A binder for acyl carrier protein from Actinomycetes faces a problem of mixed chemistry. The site presents nonpolar side chains on helices, interspersed with serines and bordered by acidic residues, so a partner has to cover a greasy surface while accommodating neighbours that are costly to strip of water.

The target sequence is: MDTSQEAIARWCQEYVAELLEVPASSLGLDTDFDKLGIDSALAVSLLMEVEERYDVDLSPETLFENPNLNAVAAYLHEQLRQRVAP

The starting design, an 81-residue minibinder, is: MKLSPRERAEALARFKREIEELRAVIEAKKAAGAPEKIVRFNQDLLRKFQRRYRIALKTGDDTSLVAALILLIDVVKEARQ

Predicted structure:
């Protein structure tokens, strides 16, 4: 499993793109979720899927503080990096 | 965070009621003719919350319980409009 920020962002982008029925490349990684048409249910689904895929605990505040795909990916990447550091 | 035993029991009971409410909303949308993909998306989301509920019962992890409950309440509120 590739845990680089870029890999996480692409995975999230593809997950959301499938549910929105749009090409993944049409979803700007720095575009706010509400401008992409991502409602609360989809954002929560993404958060929970990421938690399960990467075995991390993310708080509800993650969605408010990281309102785009790159931000979520960056935050998750940092959480995974800290887990490995002694 | 730590919840008192009473607070934890209330959170679990609320979680269960919100799960039942989400199920009812999904059934109402299905009966109203919502697209199958929308119904399946919400059913999958319900399954994710049911899993979180079972884990909270088993582990006693109050932080995860409250976090999941906050998300569930918001999802149900949005689904009801």
């Amino acid at each position: 499993m590739d845990t680089s920020q870029e890999a996480i962002a692409r995975w999230c982008q593809e997950y959301v793109a499938e549910l929105l029925e749009v090409p993944a490349s049409s979803l700007g990684l720095d575009t706010d979720f509400d401008k992409l048409g991502i409602d609360s249910a989809l954002a929560v689904s993404l958060l929970m899927e990421v938690e399960e895929r990467y075995d991390v605990d993310l708080s509800p505040e993650t969605l408010f503080e990281n309102p785009n795909l790159n931000a979520v990916a960056a935050y998750l990447h940092e959480q995974l990096r800290q887990r490995v550091a002694p | 965070m730590k919840l008192s035993p009473r607070e934890r029991a209330e959170a679990l009971a609320r979680f269960k009621r919100e799960i039942e409410e989400l199920r009812a909303v999904i059934e109402a949308k299905k009966a109203a003719g919502a697209p199958e993909k929308i119904v399946r998306f919400n059913q999958d989301l319900l399954r994710k919350f049911q899993r979180r509920y079972r884990i909270a019962l088993k582990t006693g992890d109050d932080t995860s319980l409250v976090a999941a409950l906050i998300l569930l309440i918001d999802v149900v509120k949005e689904a009801r409009q």

All structures and binding changes described here are computed, and none is measured in the laboratory.

The starting design, which serves as the first lead, meets the target with two helices. From helix 2, Phe41, Leu45 and Phe49 lie across the target's Ala41, Val44, Ser45 and Met48, while lysines and arginines pair with target glutamates. From helix 3, Ala67, Ile70 and Leu71 gather at the target's Pro60, and Glu78 hydrogen-bonds to the target backbone at Ser40 and Ala41. All mutations are in the binder.

## Mutant 1: positions 41, 45 and 71

Phe41→Ala/Leu45→Lys/Leu71→Gln, compared with the starting design, is predicted to reduce affinity greatly. The original side chains cover target residues including Ala41, Val44, Ser45 and Pro60, and the mutant cannot be placed reliably. Loss of nonpolar surface on both helices is a likely cause, although the three effects cannot be separated.

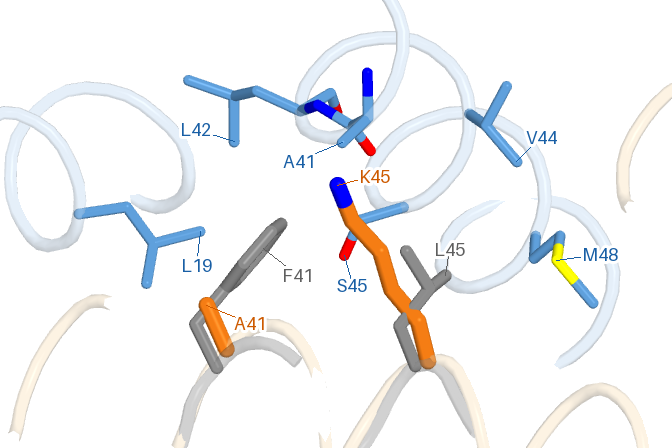
Phe41→Ala and Leu45→Lys laid onto the earlier pose, with old side chains gray, new ones orange and target residues, including Ala41 and Ser45, blue. These views use one predicted model apiece and draw its polar contacts as dashes; the discussion ignores those that don't recur across predictions.

## Mutant 2: positions 49, 71 and 78

The Phe49→Leu/Leu71→Phe/Glu78→Leu mutant's predicted affinity sinks far below that of the current lead. No dependable binding geometry emerges. Leucine cannot reproduce the hydrogen bonds of the binder's Glu78, and the other mutations reshape two side chains resting on the target's Val44, so any of them may contribute.

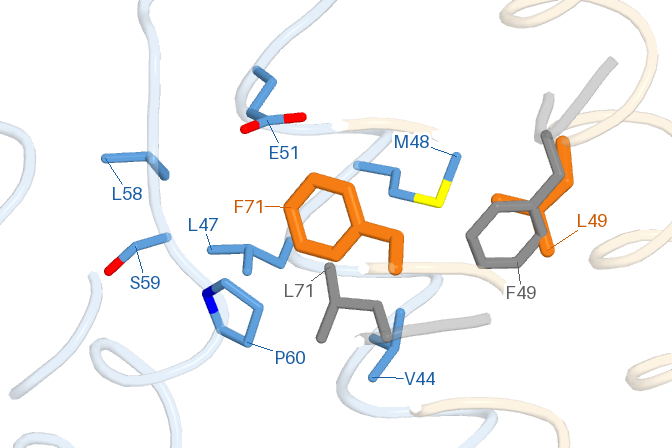
Leu71→Phe and Phe49→Leu near target Val44, Met48 and Pro60.

## Mutant 3: position 58

When Lys58→Arg is applied, binding is expected to persist essentially unchanged. Neither side chain makes lasting contact with the target from this helix 2 position, and the positive charge is conserved. The mutation is not adopted.

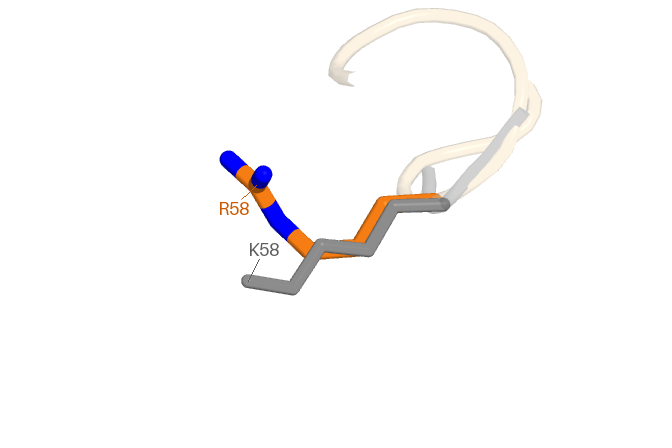
Lys58→Arg, with the old binder laid onto the new pose and no target residue close enough to draw.

## Mutant 4: position 74

Asp74→Ile is predicted to enhance affinity relative to the current lead, and it is carried forward. Both side chains only graze the target's Ser40 from helix 3, so direct contact does not explain the gain. One turn away, the binder's Leu71 now reaches the target's Leu47, which suggests an indirect improvement in packing.

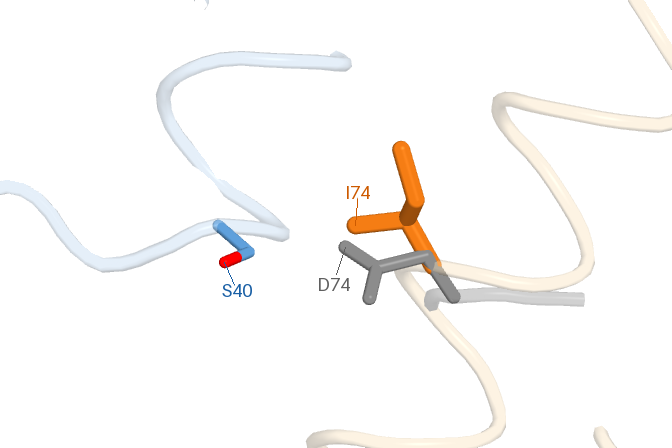
Asp74→Ile beside target Ser40.

## Mutant 5: positions 45, 49 and 51

The Leu45→Lys/Phe49→Val/Arg51→Lys mutant's computed affinity falls far below the current lead's. The original leucine and phenylalanine cover the target helix between Ala41 and Met48, and the arginine pairs with its Glu52. The mutant has no trustworthy placement, plausibly because a charge and a smaller side chain enter a nonpolar contact together.

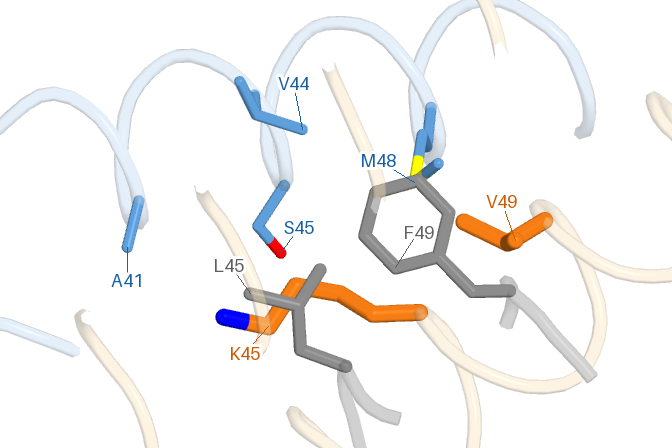
Leu45→Lys and Phe49→Val near target Ala41, Val44, Ser45 and Met48.

## Mutant 6: position 41

With Phe41→Glu, binding is expected to weaken. The ring on helix 2 touches the target's Leu19, Ala41, Leu42 and Ser45, whereas glutamate retains only Leu19. The salt bridge from binder Lys37 to target Glu21 also disappears, as does the hydrogen bond from binder Glu78 to target Ala41. A carboxylate seems a poor substitute on this largely nonpolar patch.

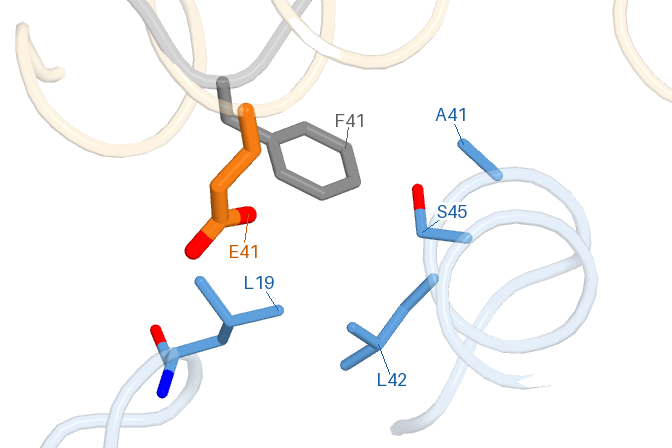
Phe41→Glu with target Leu19, Ala41, Leu42 and Ser45.

## Mutant 7: position 48

Lys48→Tyr, compared with the current lead, is predicted to enhance affinity greatly, and it joins Ile74 in the new lead. The lysine on helix 2 lies against the target's Met48 and forms a salt bridge with its Glu49. Tyrosine gives up that pairing and covers both Val44 and Met48, suggesting that a broad ring suits this surface better than a flexible, charged chain.

The binder also shifts as a whole. Its Leu45 reaches target Val44, and its Arg51 and Arg52 gain salt bridges to target Glu51 and Asp57, respectively, while its Phe41 leaves target Leu19 and Leu42. Part of the benefit may come from this repositioning.

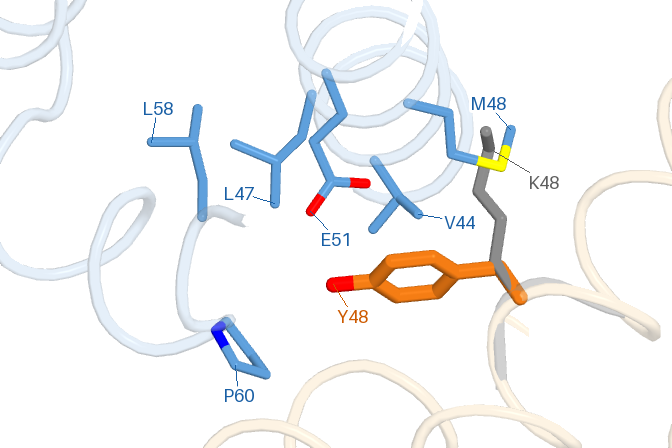
Lys48→Tyr near target Val44, Leu47 and Met48, with the old binder laid onto the new pose.

## Mutant 8: positions 25, 39 and 44

The Val25→Ala/Val39→Ile/Asp44→Arg mutant's modelled affinity stays about level with the current lead, which is retained. Binder positions 25 and 39 make no persistent target contact. Where aspartate merely brushes the target's Met48, arginine rests on it and pairs with target Glu49 and Glu52, while binder Glu78 loses a hydrogen bond to target Ser40. The added salt bridges bring no net gain, perhaps because water competes for these charges.

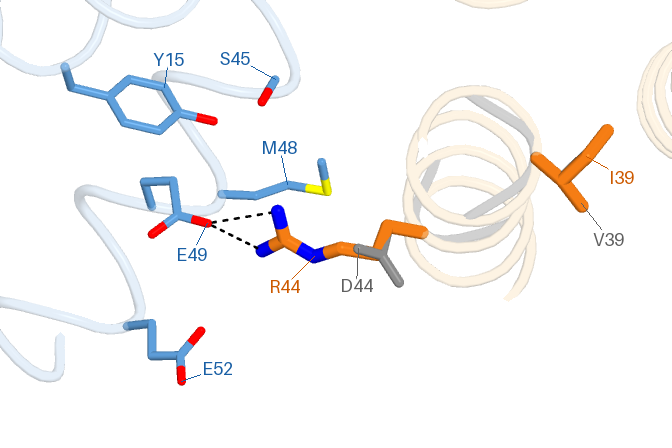
Asp44→Arg and Val39→Ile with target Met48, Glu49 and Glu52.

## Mutant 9: positions 41, 52 and 68

When Phe41→Asp/Arg52→Asn/Ala68→Arg is applied, predicted binding weakens severely, leaving no well-defined complex. In the lead, the phenylalanine covers target Ala41 and Ser45, the arginine pairs with target Glu51 and Asp57, and the alanine sits on target Pro60. Placing charges at two nonpolar contacts while removing one from an acidic patch probably disturbs all three.

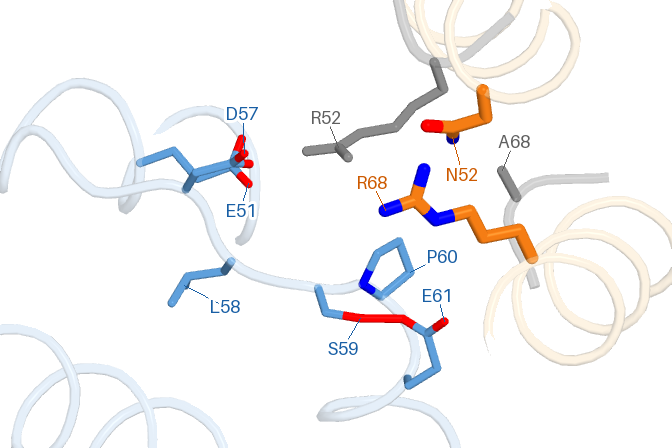
Arg52→Asn and Ala68→Arg near target Glu51, Asp57 and Pro60.

## Mutant 10: position 67

Ala67→Pro is predicted to reduce affinity sharply. Alanine fits against the target's Pro60, Glu61 and Phe64, and proline loses the first of these. Binder Thr63 and Val75 also lose contacts. Because proline lacks the amide hydrogen needed for helical hydrogen bonding, distortion of helix 3 is a reasonable explanation.

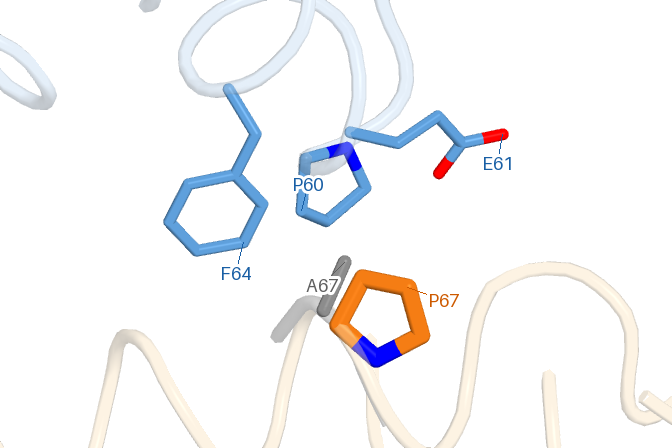
Ala67→Pro with target Pro60, Glu61 and Phe64.

## Mutant 11: positions 63, 67 and 71

The Thr63→His/Ala67→Tyr/Leu71→Trp mutant's predicted affinity drops far below the current lead's. The contacts do not explain this: all three positions keep their partners, histidine adds a hydrogen bond to target Glu61, and tryptophan adds one to the backbone of target Pro60 and reaches target Ser40. The larger rings may prevent helix 3 from seating closely.

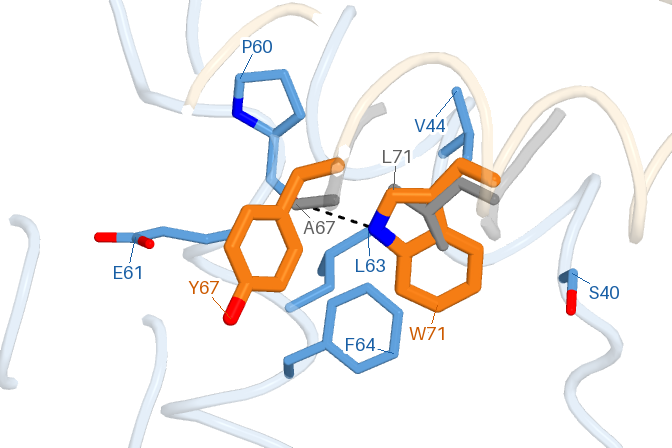
Leu71→Trp and Ala67→Tyr near target Val44, Pro60 and Phe64.

## Mutant 12: positions 41, 70 and 71

With Phe41→Val/Ile70→Met/Leu71→Lys, binding is expected to weaken greatly, and the binder's placement becomes uncertain. In the lead, Ile70 touches target Phe64, and Leu71 sits among target Val44, Pro60, Leu63 and Phe64. Burying a lysine there would be costly, though the methionine and the loss of the Phe41 ring may also matter.

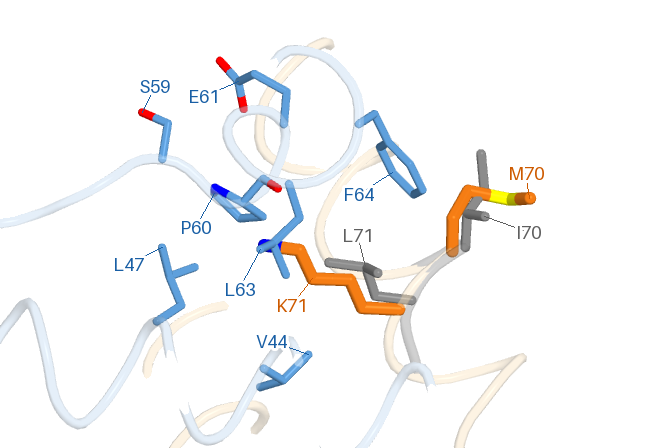
Leu71→Lys and Ile70→Met laid onto the earlier pose, near target Val44, Leu63 and Phe64.

## Mutant 13: position 71

Leu71→Tyr, compared with the current lead, is predicted to reduce affinity greatly. Tyrosine keeps the leucine's partners and adds target Ser40, while binder Ser64 gains a hydrogen bond to target Ser59. Lost contacts therefore cannot account for the result. This nonpolar cluster may favor the size and branched shape of leucine over a rigid ring with a hydroxyl.

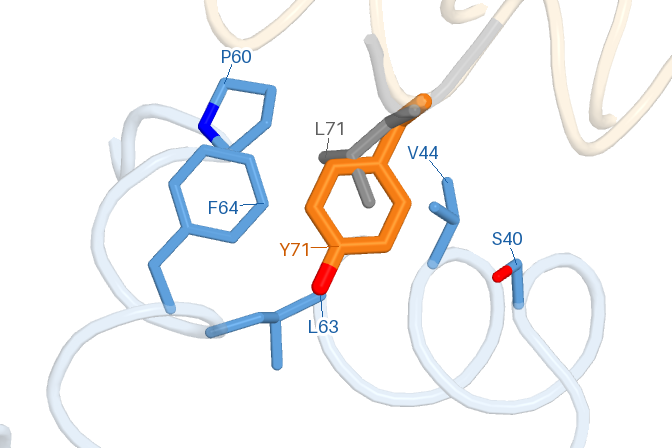
Leu71→Tyr with target Ser40, Val44, Pro60, Leu63 and Phe64.

## Mutant 14: positions 41, 44 and 68

The Phe41→Trp/Asp44→Leu/Ala68→Tyr mutant's computed affinity sinks far below that of the current lead. No convincing complex forms, so the cause is uncertain. Tyrosine may crowd target Pro60 where alanine fits, and tryptophan may be too large for the contact with target Ala41 and Ser45.

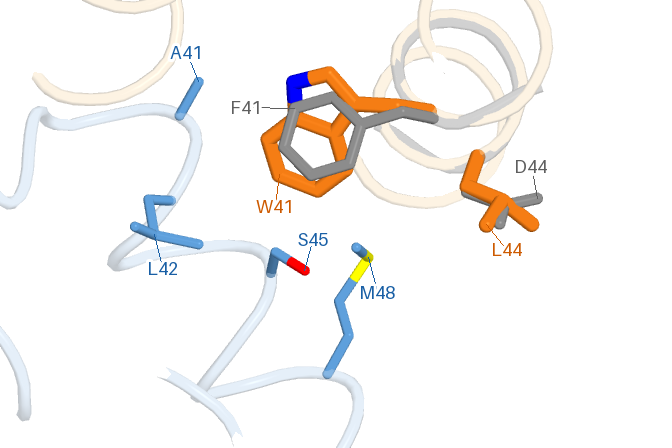
Phe41→Trp and Asp44→Leu laid onto the earlier pose, near target Ala41, Ser45 and Met48.

## Mutant 15: position 42

When Asn42→Phe is applied, modelled binding remains about the same, and the lead is kept. Although this position adjoins the binder's Phe41, neither side chain engages the target consistently. Extra nonpolar surface apparently offers little without a partner.

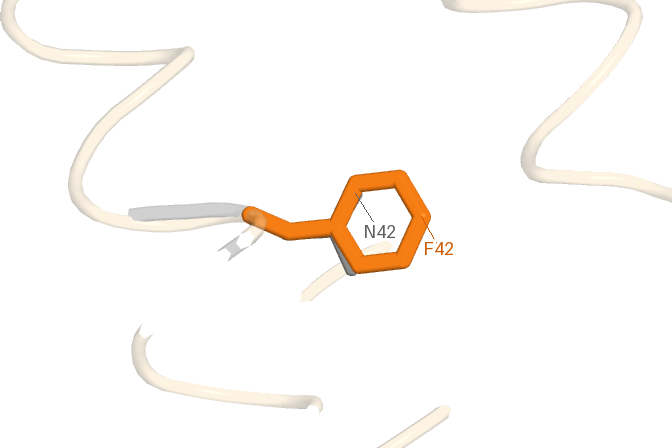
Asn42→Phe, with no target residue near enough to be shown.

## Mutant 16: positions 49, 68 and 78

Phe49→Trp/Ala68→Trp/Glu78→Val is predicted to reduce affinity severely, and it yields no reliable arrangement. Tryptophans replace smaller residues that touch target Val44 and Pro60, while valine cannot make the glutamate's hydrogen bonds to target Ser40 and Ala41. Crowding and the loss of a polar anchor are both plausible causes.

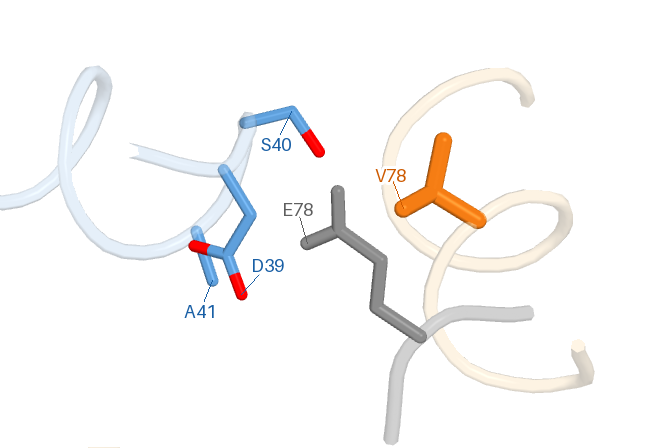
Glu78→Val with target Asp39, Ser40 and Ala41.

## Mutant 17: position 67

The Ala67→Leu mutant's predicted affinity falls below the current lead's. Like proline, leucine keeps target Glu61 and Phe64 but loses Pro60. The binder's Leu71 also parts from target Val44 and Leu63. Since leucine is well suited to helices, its bulk is the likelier difficulty, perhaps holding helix 3 away from the surface.

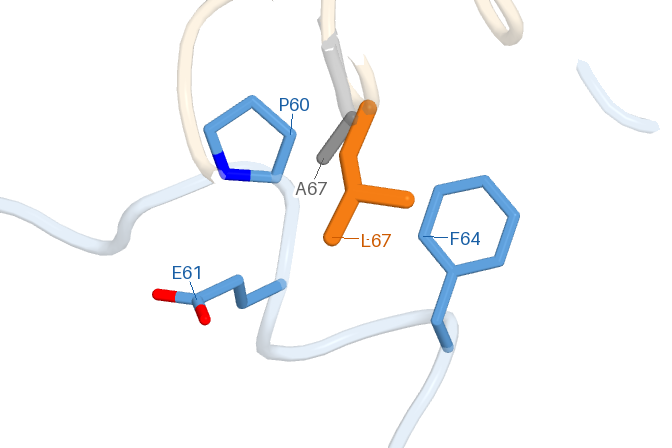
Ala67→Leu with target Pro60, Glu61 and Phe64.

## Mutant 18: positions 39, 58 and 74

When Val39→Ile/Lys58→Arg/Ile74→Asp is applied, binding is expected to strengthen, and all three mutations are carried forward. Binder positions 39 and 58 still make no stable target contact. The restored aspartate touches target Ser40, as isoleucine does, and adds a hydrogen bond to it, while binder Glu78 loses its bond to that side chain. Binder Leu45 also gains target Met48.

This reverses the mutation adopted in mutant 4. The shift accompanying Tyr48 may have changed what suits position 74, but with three simultaneous mutations the aspartate cannot take sole credit.

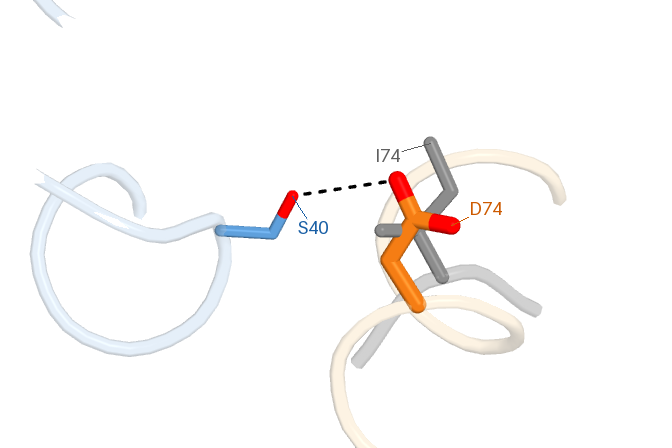
Ile74→Asp beside target Ser40.

## Mutant 19: positions 45, 49 and 78

Leu45→Phe/Phe49→Glu/Glu78→Asp, compared with the current lead, is predicted to reduce affinity greatly. The new phenylalanine retains target Val44 and Met48 but loses Ala41. Binder Glu49 and Asp78 both disengage, and Tyr48 moves off target Val44. Aspartate may be too short to reach the target backbone, and glutamate too polar for the valine, though neither change is isolated.

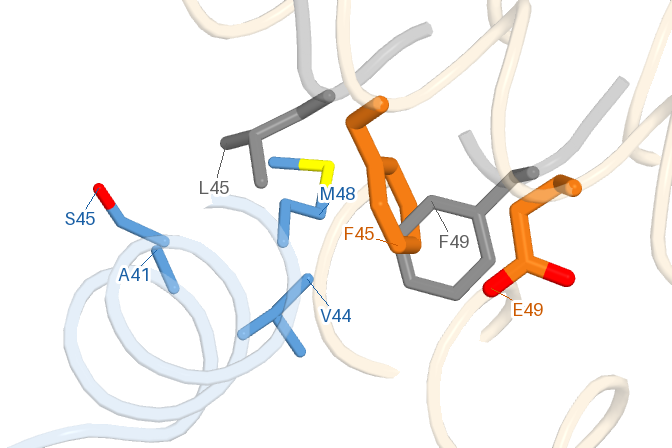
Leu45→Phe and Phe49→Glu near target Ala41, Val44, Ser45 and Met48.

## What the target favors

The best design overall is mutant 18, which differs from the start by Val39→Ile/Lys48→Tyr/Lys58→Arg. It is predicted to bind far better than the start, and its interface is modelled with confidence.

Its sequence is: MKLSPRERAEALARFKREIEELRAVIEAKKAAGAPEKIIRFNQDLLRYFQRRYRIALRTGDDTSLVAALILLIDVVKEARQ

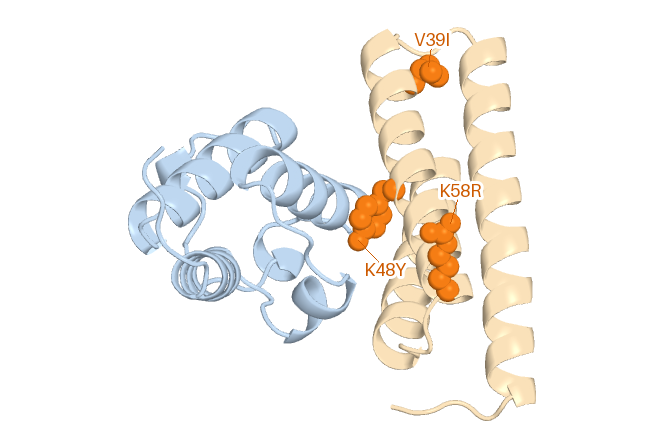
The final complex, with the target pale blue, the binder pale orange and the side chains that differ from the start as orange spheres.

The predictions favor a continuous nonpolar face on binder helix 2, where Phe41, Leu45, Tyr48 and Phe49 cover the target's Ala41, Val44, Ser45 and Met48. Tyrosine at position 48 gives the largest predicted gain. On helix 3, they favor a small alanine at position 67 against target Pro60, and a leucine at position 71 against target Val44, Leu63 and Phe64. Alanine also seems suitable at position 68, although it is only varied alongside other positions, as are Leu45 and Phe49.

Around this core, the favored design places Arg51 and Arg52 by the target's Glu51 and Asp57. Its Asp74 hydrogen-bonds to target Ser40, and its Glu78 to the target backbone at Ser40 and Ala41, though the separate contributions of these polar contacts remain uncertain. The predictions argue against charges within the nonpolar face, proline or added bulk at position 67, and aromatic rings at position 71, even when they add contacts.